Minibinder for a DUF4279 domain-containing protein: substitutions at the interface

Target, a DUF4279 domain-containing protein from Eubacteriales (possibly one domain of it): MTRRQNPLSKPQSQLVLLIAGEALDFDAISEALGLASTDTRRKGEVINRLPLIQAESDEWYHEVELTESNDVDTAMNDLLETLAQHKDKLAAIKERYTIILRMHVKSDYARIFYRLMPDTLARLAKTGVPLEVSVLSWGRMPFQTGDEEAR
Starting minibinder, 66 residues: DEEEEELIEKLAEIYEELGYGEDVDPDSEDELYYPVREKAEEMGEEEAEKIMDLFEEQMENLIFSQ

Predicted complex (target, then binder):
């Protein structure tokens, strides 16, 4: 039997701030933005074994786990407020390095739903930082032959 | 650690049996998950669970590192 013991009751998601470039000073980035790194990588470091993926540059990550009490819109606004408080440093980082906001979504079910409010989108746009959304939905819940044809 | 290395080797063997190279195409995830699960189950229920947890972790790293 191939089904997971306890399918996820809700998507597991992260909001991620990534800064990538050459010869990053991780402590300086954390201090400049007032954000602790949650992970860092040096160029050439193995990220994944199968397939093999190695970091193409130095990478600094600040990852925020999303919970029932910390939805994506709330978490995004909290992060954007921190970035706004350090806007001159953010501008300097944008001139030298790649900076990306990412949302990673993991789910056992096909349907994925999230909402960013218009004010949040306006604040994000003012940063000039792109938002990337990556979704991994396994859809692993078993289906009986024929039931899927019902549409 | 030693258990993780063994599981990596088993997952790599499953990929080889399925005819997959060193790269896993994210766009074919539905075509990959069930065949991998079927092969892992041949090794016993407990071992299969560990292999599928590793497989999911490896795929998450692939998808979210791009």
């Amino acid at each position: 039997m191939t089904r997971r013991q306890n399918p996820l009751s809700k998507p597991q998601s992260q909001l991620v701030l990534l800064i990538a470039g050459e010869a990053l000073d991780f402590d300086a980035i954390s201090e400049a933005l007032g954000l602790a790194s949650t992970d860092t990588r040096r160029k050439g470091e193995v990220i994944n074994r199968l397939p093999l993926i190695q970091a193409e540059s130095d990478e600094w990550y600040h990852e925020v786990e999303l919970t029932e009490s910390n939805d994506v819109d709330t978490a995004m606004n909290d992060l954007l407020e921190t970035l706004a408080q350090h806007k001159d440093k953010l501008a300097a980082i944008k001139e030298r390095y790649t900076i990306i906001l990412r949302m990673h979504v993991k789910s056992d079910y096909a349907r994925i739903f999230y909402r960013l409010m218009p004010d949040t989108l306006a604040r994000l746009a003012k940063t000039g930082v792109p938002l990337e959304v990556s979704v991994l939905s396994w859809g692993r819940m078993p289906f009986q032959t024929g039931d899927e044809e019902a549409r | 650690d030693e258990e993780e290395e063994e599981l990596i080797e088993k997952l790599a063997e499953i990929y080889e049996e399925l005819g997959y190279g060193e790269d896993v195409d994210p766009d074919s995830e539905d075509e990959l998950y069930y065949p991998v699960r079927e092969k892992a189950e041949e090794m016993g229920e407990e071992e299969a669970e560990k292999i599928m947890d590793l497989f999911e972790e490896q795929m998450e790293n692939l998808i979210f590192s791009q």

Everything below about structure and binding comes from computer prediction; none of it has been measured in a laboratory.

The target site combines strand residues (R102, H104, V105, K106, S134, V135, L136, S137) with loop residues (I47 to P51, I53, W138, R140). Greasy surface at L50, P51, I53, L136 and W138 lies among the positive charges of R49, K106 and R140. The binder is three helices. In the starting model, helix 1 places I8, L11 and A12 against target L50, with E5 in a salt bridge to R49. Helix 3 does most of the rest: Q58 and N61 hydrogen-bond to N48, L62 meets P51 and I53, F55 and M59 meet W138, E60 pairs with K106, and I63 and F64 cover the strands. Each candidate below is compared with the parent sequence, meaning the best design so far.

1. The first candidate carries I8L/Y33R. In the parent sequence, I8 on helix 1 rests against target R49 and L50, and Y33 on helix 2 lies against W138 and R140. Predicted affinity is essentially unchanged, and the parent sequence stays. L8 keeps R49 but not L50, while binder Y15 picks up L50. R33 stays against W138 and its side chain hydrogen-bonds to that residue's backbone, but R140 is no longer touched. Probably the gains and losses roughly cancel.

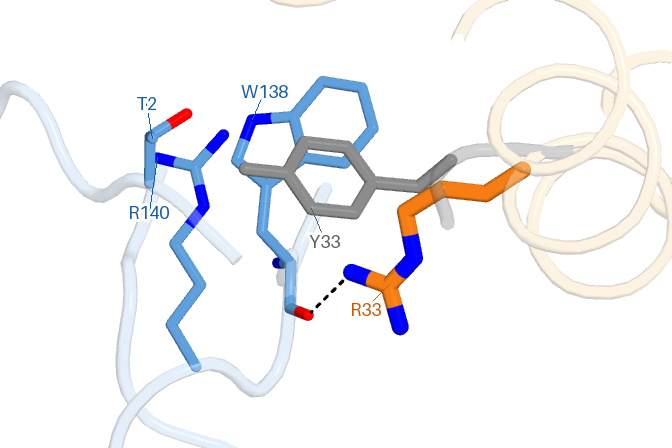
Close-up of Y33R, with the old side chain in gray, the new one in orange and target residues T2, W138 and R140 in blue. Here and below, any dashes link polar atoms that lie close in one sampled model; the discussion ignores those that don't recur across predictions.

2. This candidate combines D23S/F64I. D23 sits in a loop away from the target; F64, near the end of helix 3, covers target H104, S134 and L136. The pair is a poorer predicted binder, so neither substitution is kept. S23 still makes no contact. I64 reaches only H104, though its backbone now hydrogen-bonds to R102, and the side-chain hydrogen bond from Q58 to N48 is gone. A likely reason is that isoleucine, smaller and not aromatic, covers less of the strand surface.

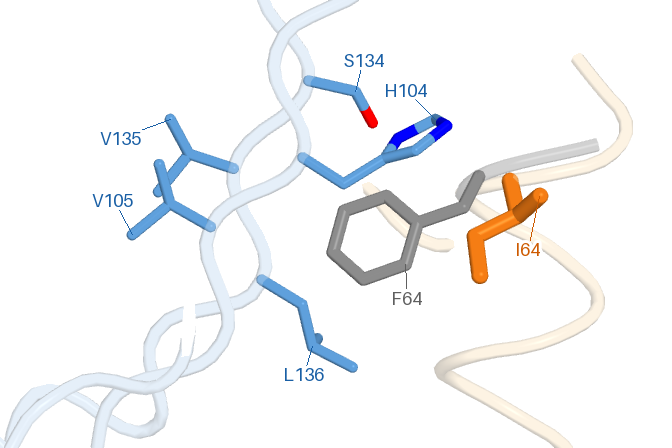
Close-up of F64I beside target residues H104, V105, S134, V135 and L136.

3. E49D/L62I changes two helix 3 residues. E49 has no contact with the target, while L62 sits against P51 and I53. By the model, this candidate is neither more nor less likely to bind, and the parent sequence stands. I62 holds the same two residues. Around it, Y15 gains L50 and the N61 side chain gains a hydrogen bond to the backbone of I47, while Q58 gives up its backbone hydrogen bond to N48. Leucine and isoleucine are similar in size and greasiness, which fits the flat result.

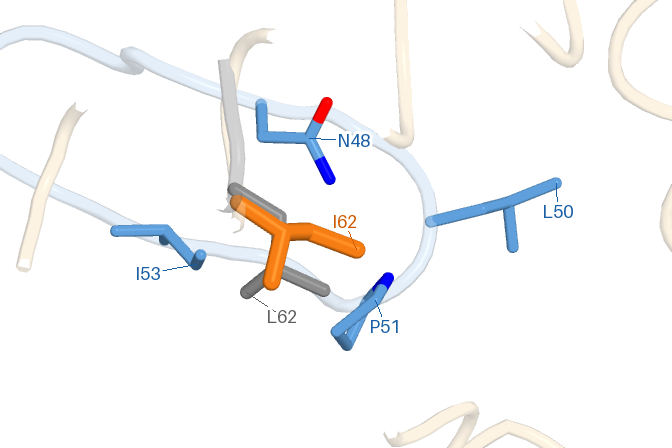
Close-up of L62I beside target residues N48, L50, P51 and I53.

4. E29V/D30P replaces two neighboring acids on helix 2, neither of which touches the target. The candidate is much more likely to bind, by the model, and both substitutions are carried into the new parent sequence. V29 now rests against W138 and P30 against L136, and Y15 also meets L50. Swapping charged side chains for greasy ones beside greasy target residues may explain the gain, but the two changes arrive together and their shares cannot be separated.

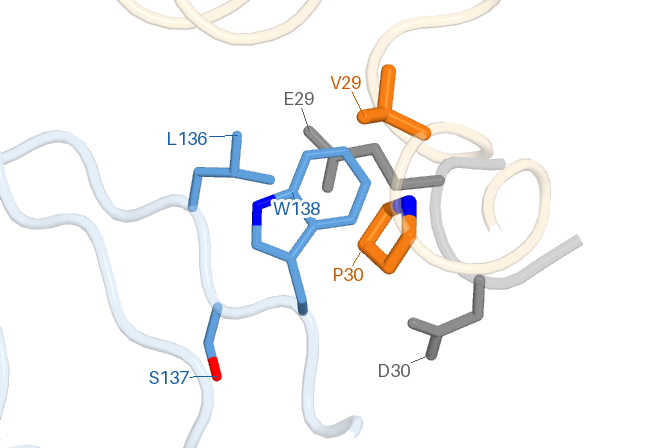
Close-up of D30P and E29V beside target residues L136, S137 and W138.

5. Next comes Q58Y/S65L on helix 3. Q58 is the busiest polar residue at the site: its backbone and side chain both hydrogen-bond to N48, and its side chain also reaches the backbones of R49 and L50. S65 only grazes I53. The pair is expected to hurt, and the parent sequence is retained. Y58 keeps the backbone bond and lies against N48, R49 and L50, but the side-chain hydrogen bonds disappear. L65 turns to target Y61. M59 gains L136, N61 gains I47 and the F64 backbone bonds to H104, while A12 leaves L50 and V29 leaves W138. Tyrosine is bulkier and lacks glutamine's amide, a plausible cause.

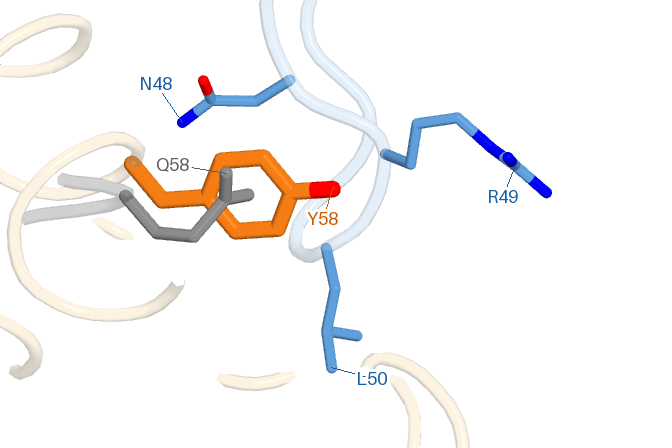
Close-up of Q58Y beside target residues N48, R49 and L50.

6. V24I/E45D pairs a loop substitution with one on helix 3. V24 is next to target P51, and E45 touches nothing on the target. Predicted affinity increases, and both substitutions join the parent sequence. The contacts do not explain why: I24 makes only marginal contact with P51, and D45 is as remote as E45 was.

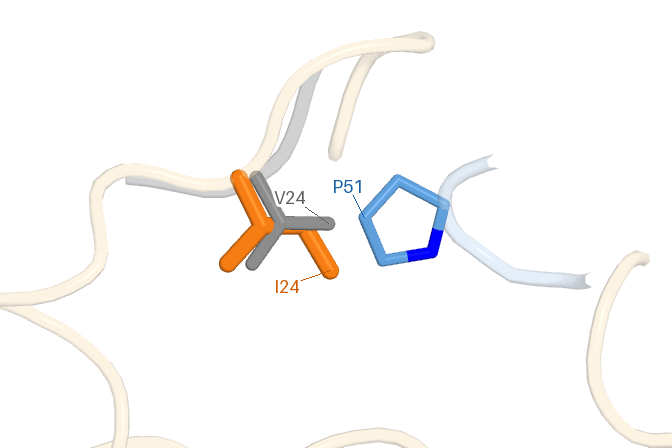
Close-up of V24I beside target residue P51.

7. L62M/F64R alters two contact residues on helix 3. L62 sits against P51 and I53; F64 now covers H104, V105 and S134. Predicted affinity decreases sharply, and the parent sequence is unchanged. The binder shifts on the target. M62 still meets P51 and I53 and adds N48, while R64 forms a salt bridge with target E63, a side-chain hydrogen bond to Q14 and backbone bonds to Y61 and R102. P26 and V29 move onto P51, with P26 also reaching I53. A12 and Y15 lose their contacts with L50, Y15's being a hydrogen bond to its backbone, and V29 leaves W138. Perhaps a charged arginine cannot stand in for an aromatic ring here.

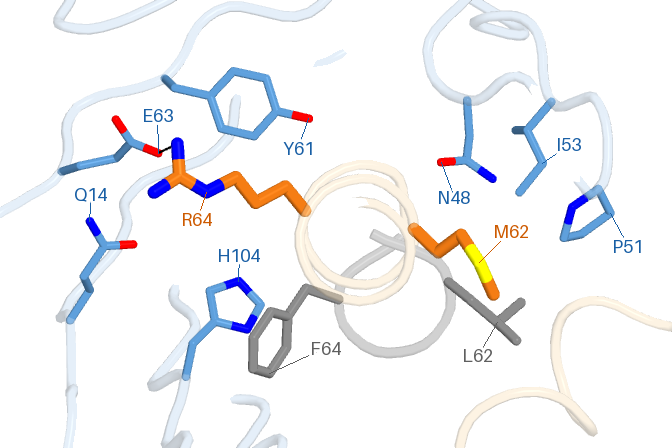
Close-up of F64R and L62M beside target residues Q14, N48, P51, I53, Y61, E63 and H104.

8. In Y33D/M59W, both original residues, Y33 on helix 2 and M59 on helix 3, lie against target W138. The candidate is a far poorer predicted binder and is dropped. D33 stays near W138 and gains a salt bridge with R140, yet W59 ends up on P51 and the whole pose moves. Q58 gains R49 but gives up its side-chain bond to N48, and Y15 loses its bond to L50. Tryptophan's bulk may be hard to fit where methionine was, though the pairing leaves Y33D equally open to blame.

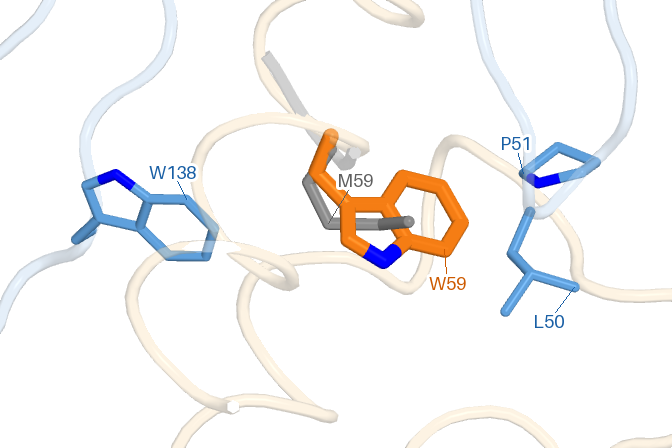
Close-up of M59W beside target residues L50, P51 and W138.

9. I8L/Q58M touches helices 1 and 3. I8 contacts R49 and L50, and Q58 holds its hydrogen-bond network with N48, R49 and L50. This pair is expected to hurt badly; the parent sequence remains. L8 keeps only R49. M58 lies against N48 and L50 with no hydrogen bonds left, and the pose shifts: I24 reaches P51, L62 reaches N48 and the F64 backbone bonds to H104, while A12 and Y15 lose L50 and V29 loses W138. Methionine has no amide to replace glutamine's side-chain bonds, a likely part of the problem.

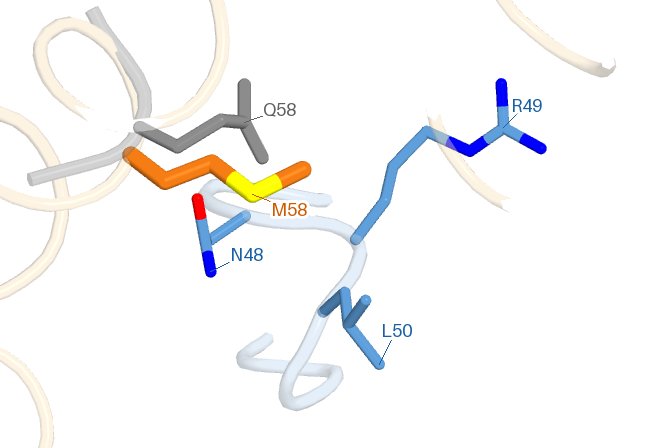
Close-up of Q58M beside target residues N48, R49 and L50.

10. The candidate V29Y/F64R changes V29, which rests against W138, and F64, which covers H104, V105 and S134. By the model it is much less likely to bind, and neither substitution is kept. Y29 finds no lasting contact. R64 pairs with target D39 and E63 and lies against Y61, but sits close to the like charge of R41; its backbone bonds to R102. In the shifted pose E22 meets L50 and P30 meets L136 and W138, while I8, A12 and Y15 all lose L50. The new salt bridges apparently do not repay the lost greasy cover.

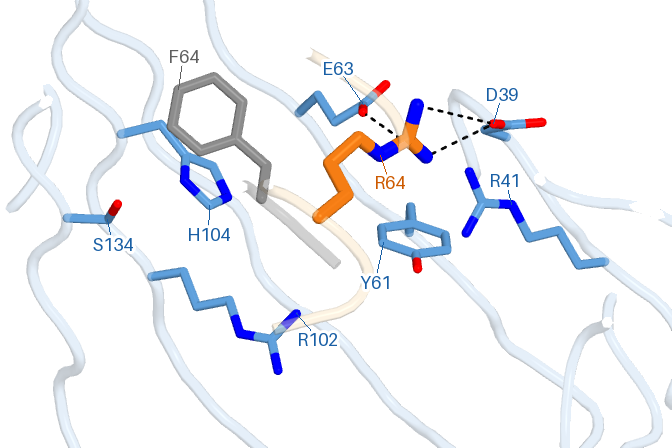
Close-up of F64R beside target residues D39, R41, Y61, E63, R102, H104 and S134.

11. Q58K/L62M returns to the stretch of helix 3 facing the target's loop. Q58 bonds to N48, R49 and L50, and L62 sits against P51 and I53. Predicted affinity falls by a large margin, leaving the parent sequence in place. M62 keeps both of its neighbors. K58 retains the backbone bond to N48 and a side-chain bond to the backbone of R49, but not those to the N48 side chain or L50. E60 gains L136; I8 loses R49 and L50, and Y15 its bond to L50. Lysine's positive charge beside R49 is a plausible penalty.

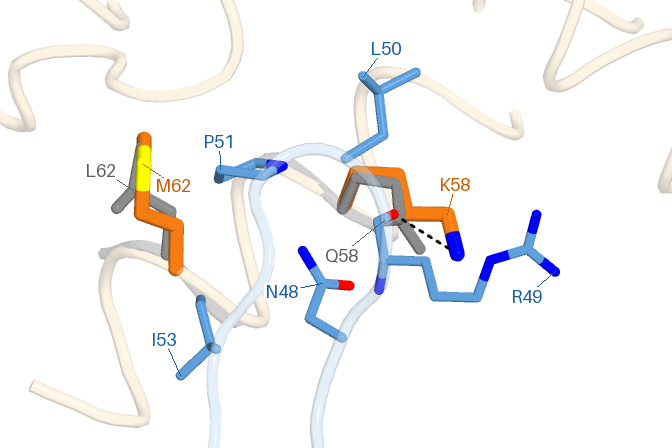
Close-up of Q58K and L62M beside target residues N48, R49, L50, P51 and I53.

12. Q58I/Q66W joins the hydrogen-bonding Q58 with Q66, the last residue, which just reaches target R102. The result is a much poorer predicted binder, and the parent sequence holds. I58 touches only N48, without hydrogen bonds. W66 settles among target L18, A20, E59, T98 and I100, and the pose shifts, bringing I24, P26 and V29 onto P51. A12 and Y15 lose L50, and V29 loses W138. Isoleucine cannot make glutamine's side-chain bonds, and W66's new contacts evidently do not compensate.

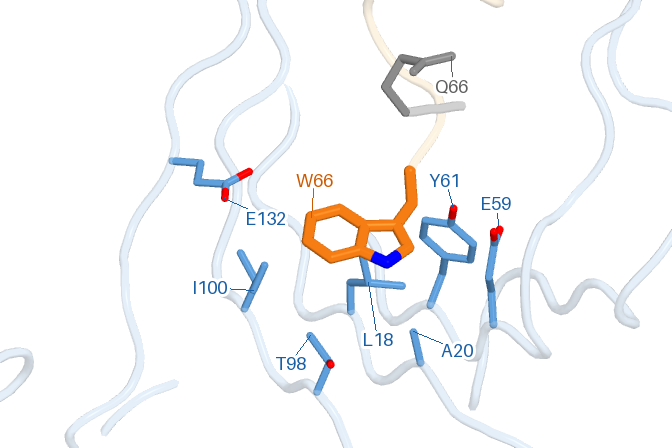
Close-up of Q66W, with the old binder laid onto the new pose and target residues L18, A20, E59, Y61, T98, I100 and E132 in blue.

13. V29I/E56M changes two residues that both lie against W138, one on helix 2 and one on helix 3. The model expects a large loss of affinity, so the parent sequence stays. M56 remains on W138, but I29 moves to P51 as the pose shifts. I24 also meets P51 and M59 meets L136, while Q58 loses both hydrogen bonds to N48 and Y15 its bond to L50. Valine and isoleucine are so alike that the contacts do not readily explain so large a drop.

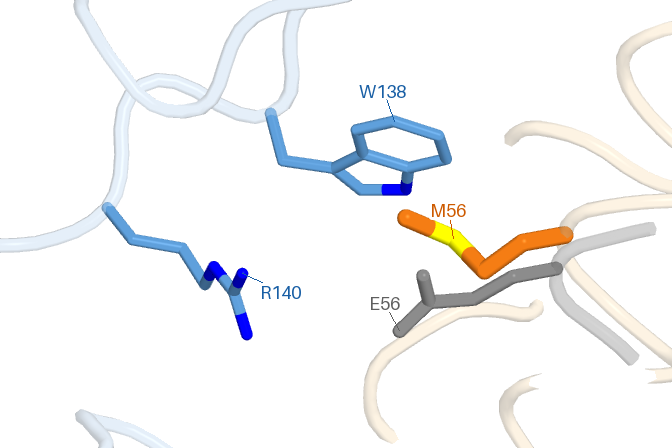
Close-up of E56M beside target residues W138 and R140.

14. V29F/I63F puts an aromatic ring at each of two positions. V29 rests against W138; I63 on helix 3 lies against L136, and its backbone bonds to S134. This candidate is far less likely to bind, by the model, and is not adopted. F29 lands on P51, and F63 keeps L136 without the backbone bond. The pose shifts: F64 gains L136 and the Q66 backbone bonds to R102, while A12 and Y15 lose L50 and F55 loses W138. The extra bulk may be what displaces the helices.

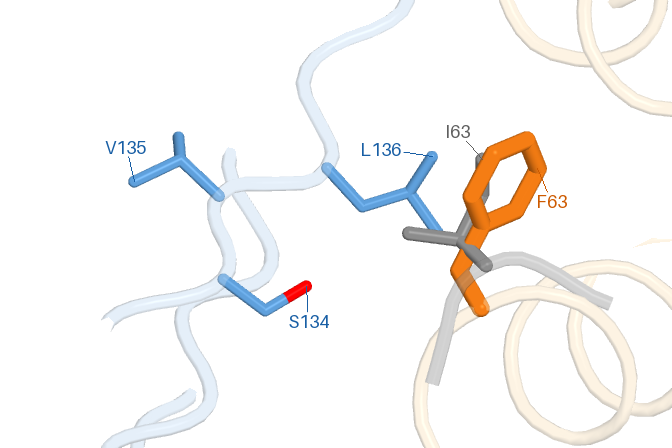
Close-up of I63F beside target residues S134, V135 and L136.

15. I8S/F55D targets one greasy contact on helix 1 and one on helix 3: I8 against R49 and L50, and F55 against W138. Predicted affinity drops steeply, and the parent sequence is kept. The model cannot settle on a placement for this candidate, so no new contacts can be read. Putting a small polar residue and an acid where greasy side chains were probably weakens the hold on L50 and W138.

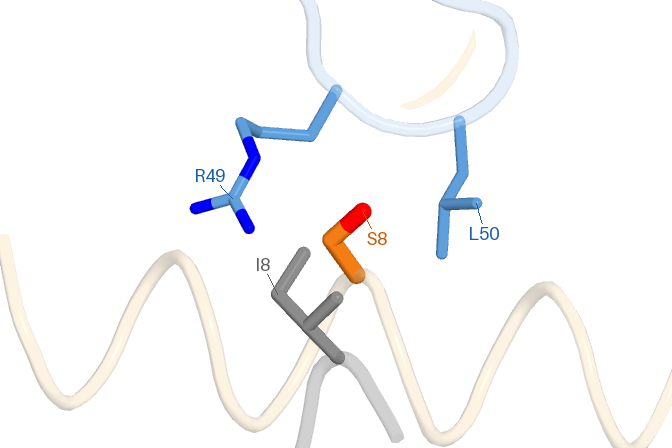
Close-up of I8S, with the variant laid onto the earlier design's pose and target residues R49 and L50 in blue.

16. A48R/F64R pairs A48, a helix 3 residue with no target contact, with F64, which covers H104, V105 and S134. The candidate is a far poorer predicted binder, and the parent sequence is untouched. R48 makes no contact either. R64 reaches only H104, and Y15 loses its bond to L50. Here the charged side chain gains no partner on the target to offset the missing ring.

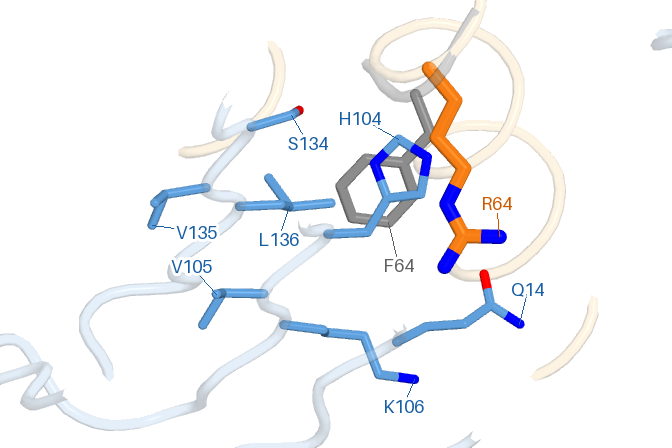
Close-up of F64R beside target residues Q14, H104, V105, K106, S134, V135 and L136.

The best design overall is the parent sequence set in paragraph 6. It differs from the start by V24I, E29V, D30P and E45D, and is predicted to bind far better.

Final design: DEEEEELIEKLAEIYEELGYGEDIDPDSVPELYYPVREKAEEMGDEEAEKIMDLFEEQMENLIFSQ

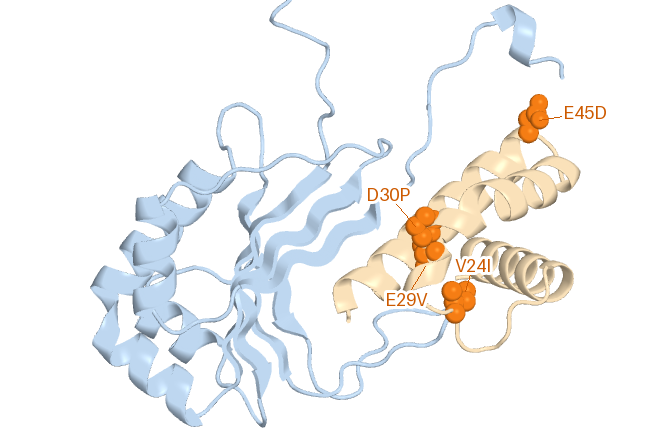
The whole final complex, with the target in pale blue, the binder in pale orange and the side chains that differ from the start as orange spheres.

What this target wants from a binder

The predictions favor a greasy, well-fitted helix 3 with one precise polar anchor. Position 64 wants an aromatic ring over H104, V105 and S134: isoleucine is poorer and arginine much poorer in every pairing, most tellingly beside A48R, which touches nothing. Position 58 wants glutamine, whose amide serves N48 and the backbones of R49 and L50; tyrosine, methionine, lysine and isoleucine all appear in poorer candidates, though never alone.

Around W138, the favored surface is V29, Y33, F55 and M59. Valine at 29 arrives with P30, so its own share is unknown, and P30's contact with L136 is absent from the final model. Larger residues at 29 do badly, always with a partner change. Position 33 may tolerate arginine, and 62 accepts isoleucine; methionine at 62 appears only beside other suspect changes. Position 8 suits a greasy residue facing R49 and L50.

E5 and E60, which pair with target R49 and K106, are untested but sensible to keep. Avoid charge at 64, loss of the amide at 58, and added bulk at 29 or 59. Also watch Y15's bond to the L50 backbone: it vanishes from every readable model that falls short of the final design's immediate parent role, though whether as cause or symptom is unclear.